Antibody mutations against a LytTR family transcriptional regulator

A site rich in both arginine and aliphatic residues poses a chemical problem: a binder has to cover greasy surface without stranding charges away from water. The target here, a LytTR family transcriptional regulator from an unclassified Emticicia, presents such a site to an antibody Fv. All structures and binding effects described below are predicted by computation, and none has been measured.

Target sequence: MNTAPSNRVHIAGELYVQPVNVIKLVASINYTTIYLVDGKQYMVALTISRVLQVLLPHGQFIRTHRRNVINLAYVLQQTSNGLLLKNNETIDWSRRRRKEIKTRLRELN

Starting antibody: VH: EVQLVQSGAEVKKPGESLRISCKGSGYDFADYWISWVRQMPGKGLEWMGRIYPEDSYTNYSPSFQGHVTLSADKSISTAYLQWSSLKASDTAIYYCARGDWLFQGVMDSWGQGTLVTVSS VL: DIQMTQSPSSLSASVGDRVTITCRASQSIKVVVNWYQQKPGKAPKLLIYADNYLASGVPSRFSGRLSGTDFTLTISSLQPEDFATYYCQQDDDRLFTFGQGTKVEIK

Antibody residues are marked heavy or light and numbered sequentially along each chain; unmarked residues belong to the target. Each design is made from the template, meaning the best design so far.

The first design combines heavy Leu102Thr and light Ala50Thr. The leucine, in CDR-H3, rests against target Leu52 and Ile62 and makes a backbone hydrogen bond to Arg63, while the CDR-L2 alanine's backbone bonds to Gln53. Bearing these substitutions, the antibody is predicted to bind far less strongly. No reliable complex emerges. Threonine may be too short and polar for the leucine's patch, though either mutation could be responsible.

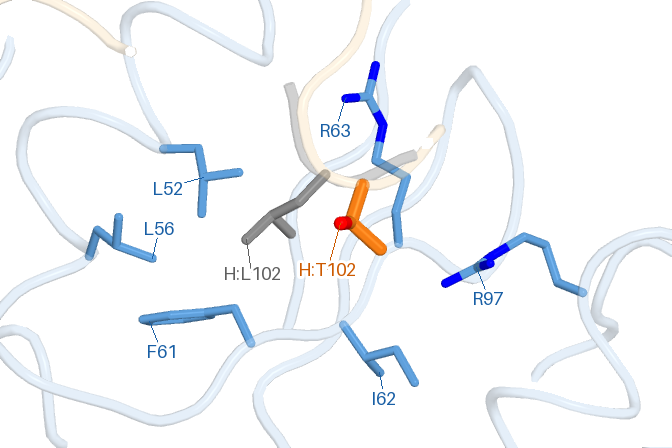
Heavy Leu102Thr is overlaid on the template near target Leu52, Ile62 and Arg63, with the old side chain gray, the new one orange and target residues blue. These views use one predicted model apiece and draw its polar contacts as dashes; the discussion ignores those that don't recur across predictions.

The antibody is altered by heavy Leu102Lys and light Asp91Asn, replacing the same leucine and a CDR-L3 aspartate that grazes Ser49. Its predicted grip is thereby greatly loosened. Its placement is uncertain, but burying a lysine charge beside Leu52 and Arg63 would plausibly be costly.

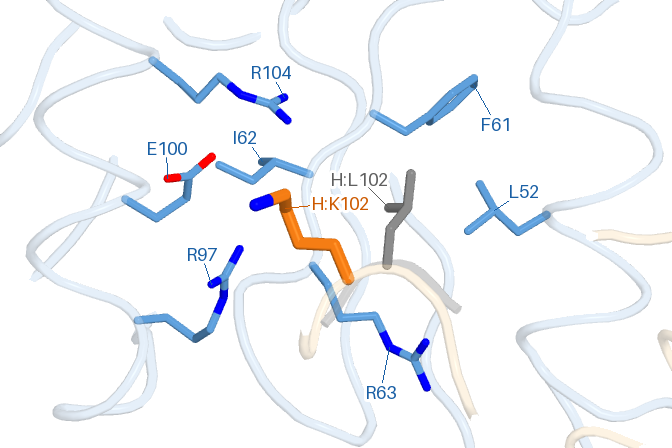
Heavy Leu102Lys is overlaid on the template near target Leu52, Ile62 and Arg63.

Heavy Asp31Trp and light Tyr53Trp introduce two indole rings. The CDR-H1 aspartate only brushes Lys99, whereas the CDR-L2 tyrosine lies across Gln53, Leu56 and Pro57 and hydrogen-bonds to the Gln53 backbone. Predicted binding by this variant trails that of the template by a wide margin. No dependable pose is found; the added bulk or the missing tyrosine hydroxyl could be the cause.

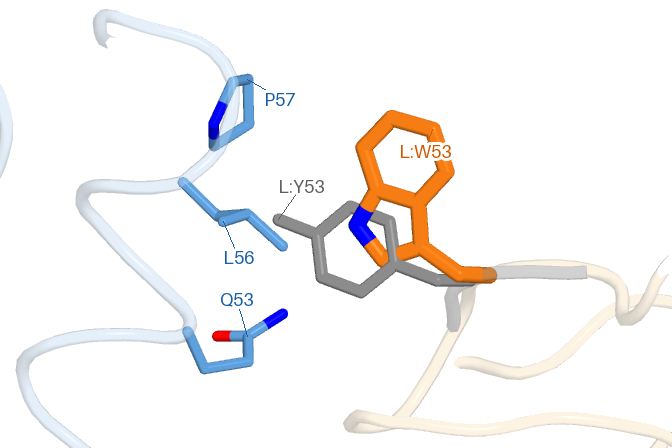
Light Tyr53Trp is overlaid on the template beside target Gln53, Leu56 and Pro57.

Here heavy Trp101Tyr and light Val32Gln are examined. The CDR-H3 tryptophan contacts Arg66, Arg96 and Arg97, and the CDR-L1 valine sits against the helix at Ser49, Arg50 and Gln53. Computed binding is sharply diminished by the pair. The complex cannot be modelled with confidence. A longer, polar glutamine may fit poorly against the helix, but this design cannot separate the two mutations.

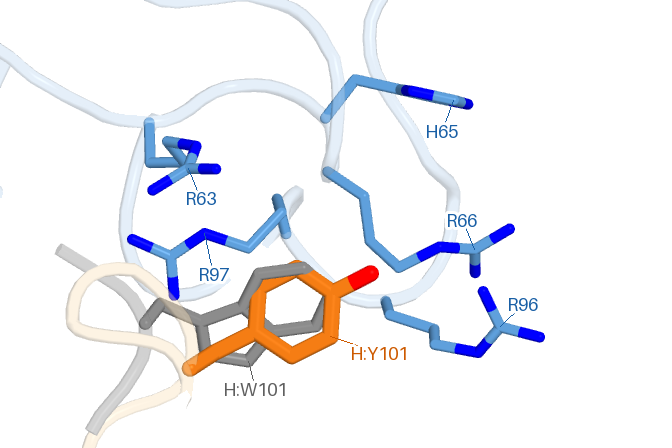
Heavy Trp101Tyr is overlaid on the template among target Arg66, Arg96 and Arg97.

Heavy Asp28Ser and light Lys30Asn each remove a charge. The CDR-H1 aspartate forms a salt bridge with Lys99, and the CDR-L1 lysine touches Leu46 while its backbone bonds to Thr47. This form of the antibody is predicted to grip more tightly, and it becomes the template. The serine contacts Arg96, and the asparagine bonds to the Ala45 backbone while staying with Leu46 and Thr47. Heavy Asp31 and heavy Tyr32 gain hydrogen bonds to Arg97 and Glu100 respectively, although heavy Trp101 leaves Arg66 and light Asp93 loses its salt bridge to Arg63. The new bonds may help, as may shedding a lysine near a basic surface.

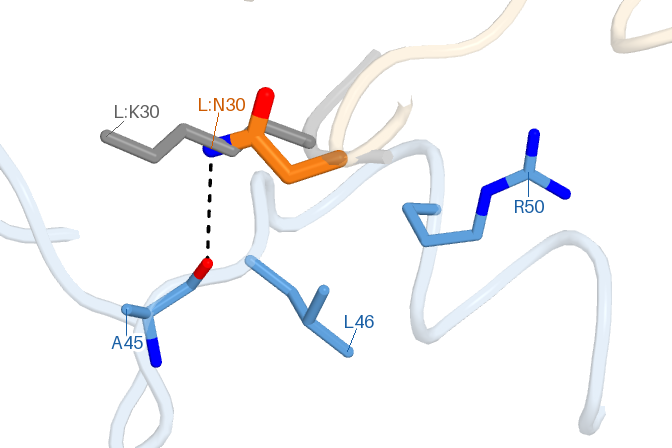
Light Lys30Asn is shown with target Ala45, Leu46 and Arg50.

Heavy Gln104Glu changes a CDR-H3 residue that hydrogen-bonds to Arg63 and leans on Arg66, and light Val31Phe changes one whose backbone bonds to Arg50. Together they probably improve binding, according to the prediction, and both are carried forward. The glutamate forms a salt bridge with Arg63, while the phenylalanine simply keeps the backbone bond. Charge pairing is the likelier explanation, though it is not tested alone.

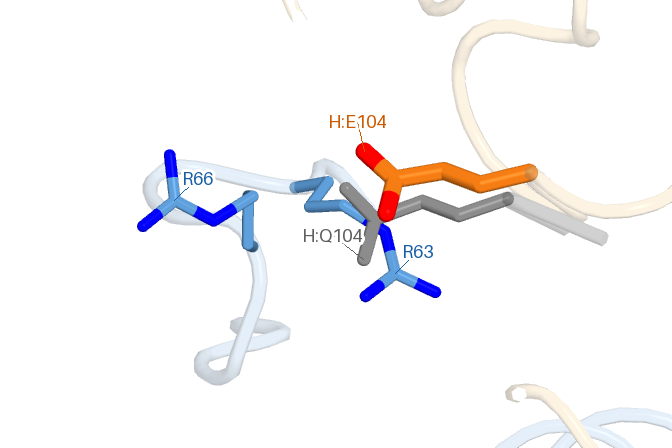
Heavy Gln104Glu is shown with target Arg63 and Arg66.

Heavy Asp55Gly and light Asp91Ala remove two carboxylates. The first, in CDR-H2, pairs with Arg66 in this template, and the second scarcely reaches Ser49. Bearing both substitutions, the antibody is expected to bind much less strongly. Neither new residue holds a lasting contact, and hydrogen bonds from heavy Tyr52 to Arg97 and from light Asp93 to Ile48 disappear. Lost charge pairing and looser loops may both contribute.

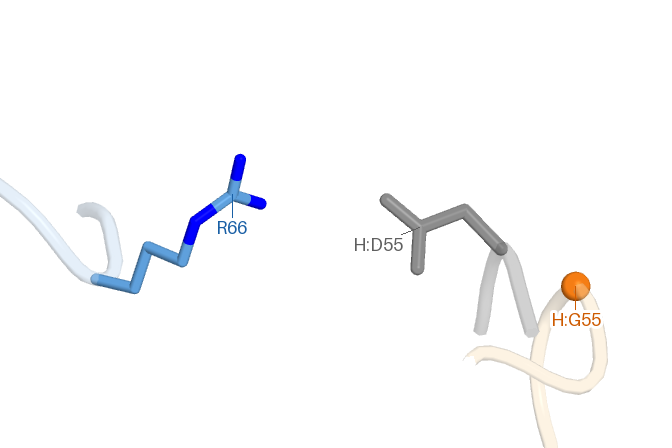
Heavy Asp55Gly is shown with target Arg66.

The antibody is altered by heavy Asp55Gly and heavy Leu102Ala, affecting the Arg66 salt bridge and the leucine, which now rests on Leu52 and Phe61. Its modelled grip is thereby loosened considerably. Alanine keeps the backbone bond to Arg63 but loses the hydrophobic contacts, presumably because a methyl group is too short. Glycine again makes no stable contact, so the leucine's share of the loss is unclear.

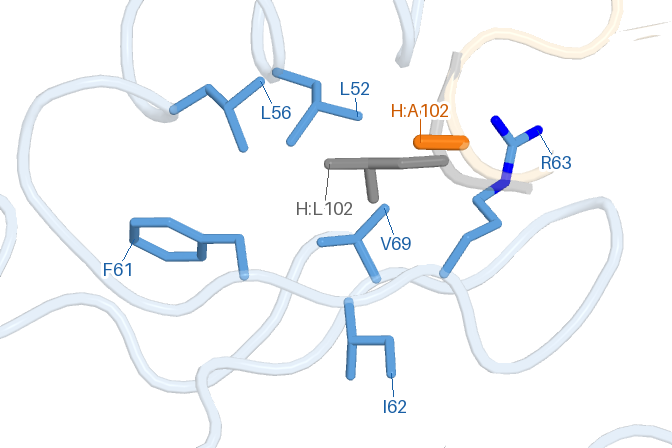
Heavy Leu102Ala is shown with target Leu52, Phe61 and Arg63.

Heavy Trp101Gln and heavy Phe103Thr replace two CDR-H3 aromatics. The tryptophan now lies against Ile62, Arg63, Glu100, Ile101 and Arg104, and the phenylalanine covers Ser49, Leu52, Gln53 and Leu56. Computed binding by this variant falls far behind that of the template. No trustworthy arrangement results, probably because smaller polar side chains cannot cover the same surface.

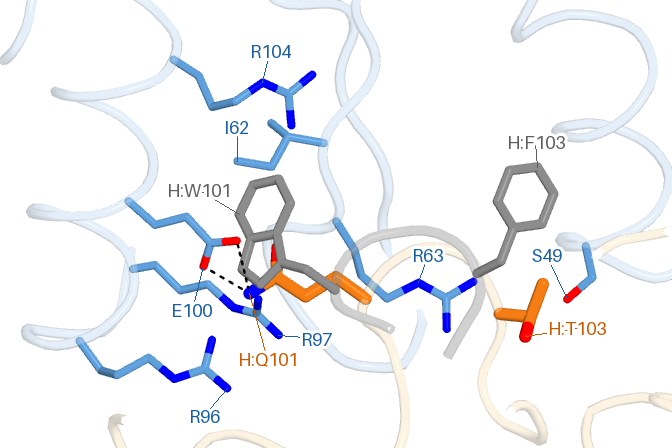
Heavy Trp101Gln and heavy Phe103Thr are shown with target Ser49, Ile62, Arg63 and Glu100.

Here light Asp51Glu and light Asn52Gln are examined, each lengthening a CDR-L2 side chain by one methylene. The aspartate pairs with Arg50, and the asparagine hydrogen-bonds to Gln53. Predicted binding is diminished by them. Glutamate keeps the salt bridge and bonds to Gln53, but the new glutamine hardly meets that residue, and light Asp93 loses its bond to the Ser49 backbone. The shorter pair seems better spaced for this helix.

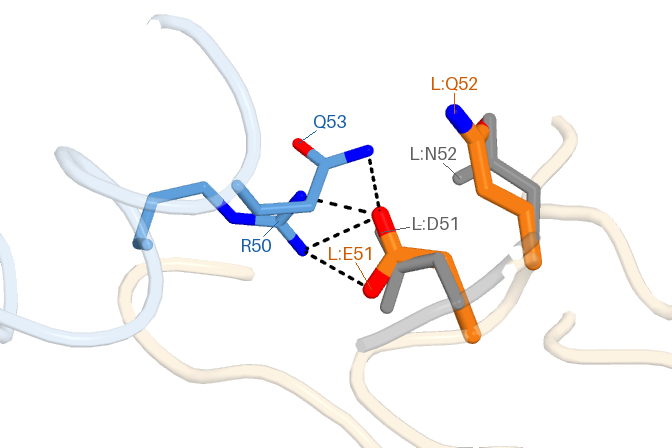
Light Asp51Glu and light Asn52Gln are shown with target Arg50 and Gln53.

Heavy Phe103Ile and heavy Glu104Phe replace the ring lying along the helix from Ser49 to Leu56 and the acid paired with Arg63. This form is predicted to grip far less tightly. Its contacts cannot be assigned reliably. Branched isoleucine may be a poor substitute for a flat ring, and phenylalanine cannot supply a salt bridge.

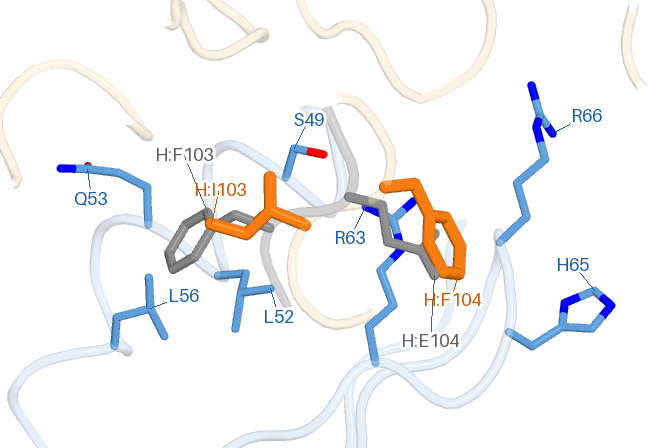
Heavy Phe103Ile and heavy Glu104Phe are shown with target Leu52, Leu56, Arg63 and Arg66.

Heavy Leu102Pro replaces the leucine that contacts Leu52, Phe61 and Arg63, and light Asp51Ser replaces the acidic partner of Arg50. By the prediction, they probably impair binding severely. No convincing complex is obtained. Proline lacks a backbone NH and may distort CDR-H3, while serine gives up the charge pair.

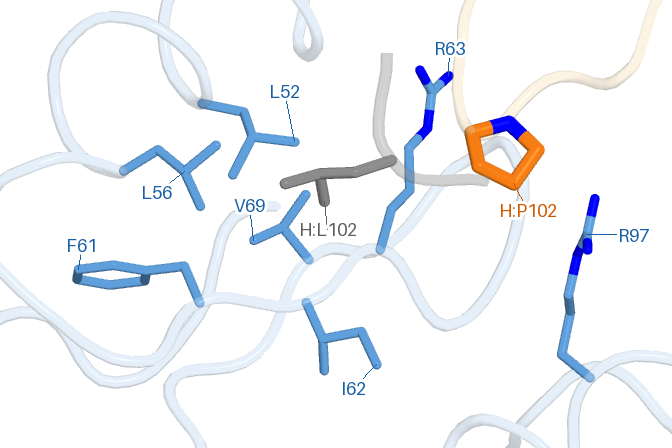
Heavy Leu102Pro is shown with target Leu52, Phe61 and Arg63.

Light Ile29Arg and light Phe31Tyr both lie in CDR-L1, where the isoleucine skims Arg50 and the phenylalanine bonds to it through the backbone. Bearing these substitutions, the antibody binds with about the same predicted strength, and the template stays. Both contacts persist, which suggests that neither new side chain does much at the interface.

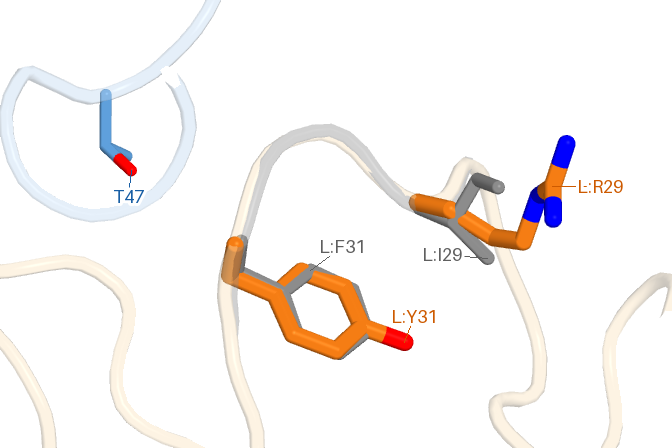
Light Ile29Arg and light Phe31Tyr are shown with target Thr47.

The antibody is altered by heavy Tyr52Met and light Phe31Ile, at a CDR-H2 tyrosine that hydrogen-bonds to Arg97 and the residue whose backbone holds Arg50. Its predicted grip is thereby loosened. Methionine lies against Arg96 without the bond to Arg97, isoleucine preserves the backbone bond, and several other contacts rearrange. The lost tyrosine bond is a plausible but unproven cause.

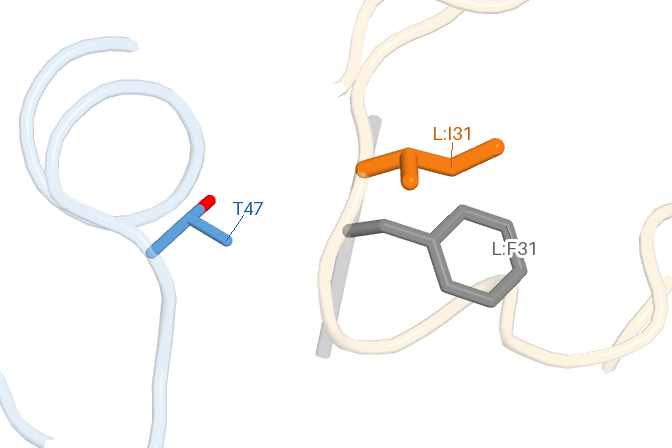
Light Phe31Ile is shown with target Thr47.

Heavy Glu104Gln returns the partner of Arg63 to an amide, and light Phe31Glu puts an acid at the position bonded to Arg50. Modelled binding by this variant lags far behind that of the template. The glutamine touches Arg63 and Arg66 with no salt bridge, and the Arg50 bond survives, but light Asn52 lets go of Gln53. This fits a useful charge at heavy 104, though an acid at light 31 may carry its own cost.

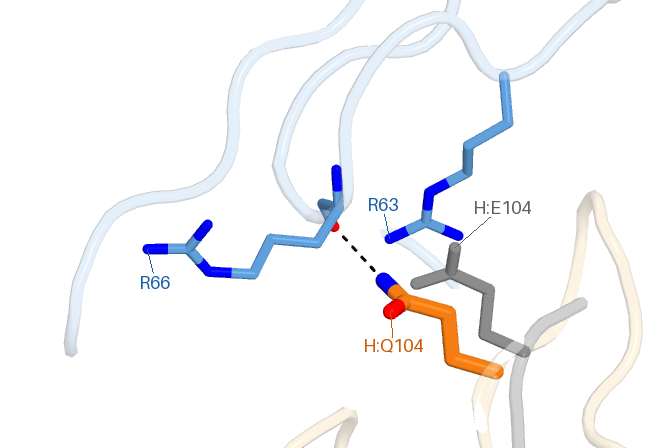
Heavy Glu104Gln is shown with target Arg63 and Arg66.

Here heavy Trp101Tyr and light Arg94Asn are examined. The tryptophan contacts Ile62, Arg63, Glu100, Ile101 and Arg104, while the CDR-L3 arginine has no persistent contact. Predicted binding is enhanced by the pair, and both enter the template. Tyrosine keeps these neighbours except Ile101 and adds a hydrogen bond to the Arg63 backbone. The asparagine stays clear of the target, though removing a positive charge may ease long-range repulsion. The earlier loss with heavy Trp101Tyr therefore probably reflects light Val32Gln or the different template.

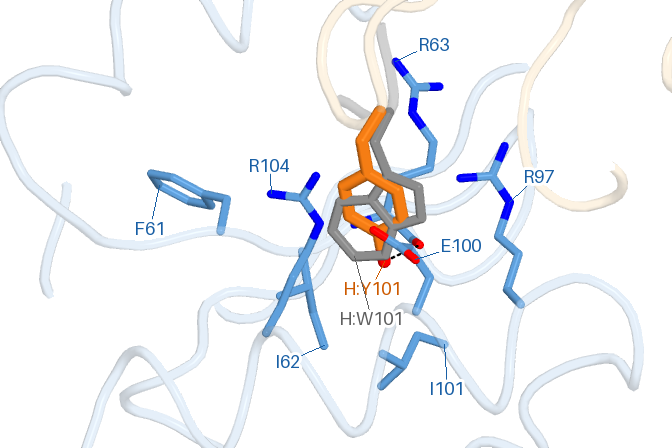
Heavy Trp101Tyr is shown with target Ile62, Arg63, Glu100 and Arg104.

Heavy Tyr101Arg and heavy Glu104Trp replace that tyrosine, bonded to Arg63, and the glutamate, which now bridges Arg63 and Arg97. This form is expected to grip less tightly. The new arginine pairs with Glu100 but sits close to Arg97, and heavy Tyr32 loses its hold on Glu100. Tryptophan covers Arg63 and Arg66 without neutralizing them. One new salt bridge apparently does not repay the repulsion and the lost pairings.

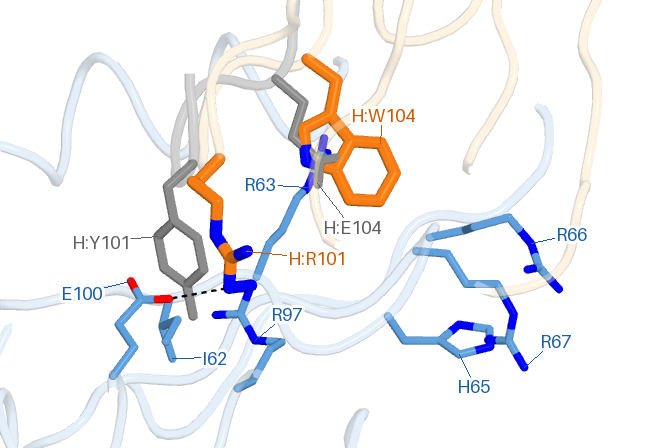
Heavy Tyr101Arg and heavy Glu104Trp are shown with target Arg63, Arg66, Arg97 and Glu100.

Heavy Leu102Asp and light Asn30Gln change the leucine on Leu52 and Phe61 and the asparagine on Leu46 and Thr47. They probably impair binding greatly, as computed. Aspartate hydrogen-bonds to the Arg63 backbone but abandons the hydrophobic contacts, and glutamine keeps Thr47 but loses Leu46. A carboxylate seems ill suited to this nonpolar patch, even on a basic target.

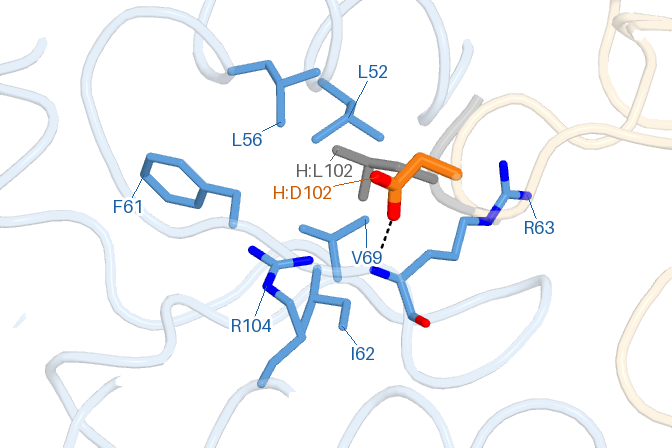
Heavy Leu102Asp is shown with target Leu52, Phe61 and Arg63.

The best design overall carries heavy Asp28Ser, Trp101Tyr and Gln104Glu with light Lys30Asn, Val31Phe and Arg94Asn. It is predicted to bind far better than the starting antibody, and its interface is modelled with confidence.

Final antibody: VH: EVQLVQSGAEVKKPGESLRISCKGSGYSFADYWISWVRQMPGKGLEWMGRIYPEDSYTNYSPSFQGHVTLSADKSISTAYLQWSSLKASDTAIYYCARGDYLFEGVMDSWGQGTLVTVSS VL: DIQMTQSPSSLSASVGDRVTITCRASQSINFVVNWYQQKPGKAPKLLIYADNYLASGVPSRFSGRLSGTDFTLTISSLQPEDFATYYCQQDDDNLFTFGQGTKVEIK

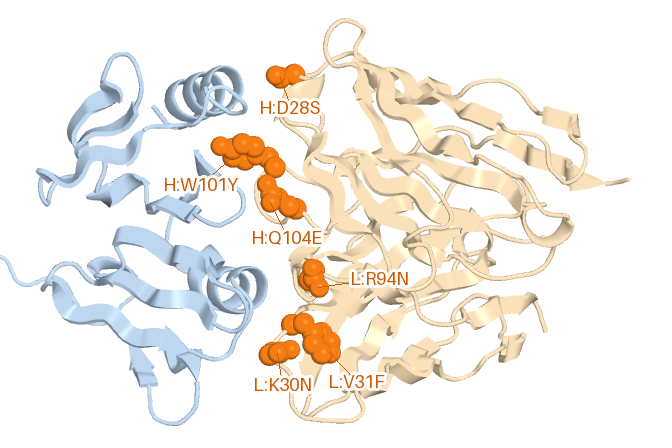
The whole final complex is shown with the target pale blue, the antibody pale orange and the side chains that differ from the start as orange spheres.

The predictions favor an interface centred on CDR-H3, although the paired mutations make each preference an inference. Heavy 101 suits an aromatic residue, with tyrosine adding a bond to the Arg63 backbone. Heavy Leu102 and heavy Phe103 supply hydrophobic bulk for target Leu52, Leu56 and Phe61, and every design replacing either fares far worse. Around them, acids at heavy 104, heavy 55 and light 51 meet target arginines, and heavy Tyr52 bonds to Arg97. Light Asn30, Val32, Asn52, Tyr53 and Asp93 line the target from Leu46 to Pro57 with close packing and hydrogen bonds, while light 31 appears to accept phenylalanine or tyrosine. The predictions argue against small, polar or charged residues or proline at heavy 102, against lengthening the light-chain side chains along the helix, and against removing acids that already pair with arginine.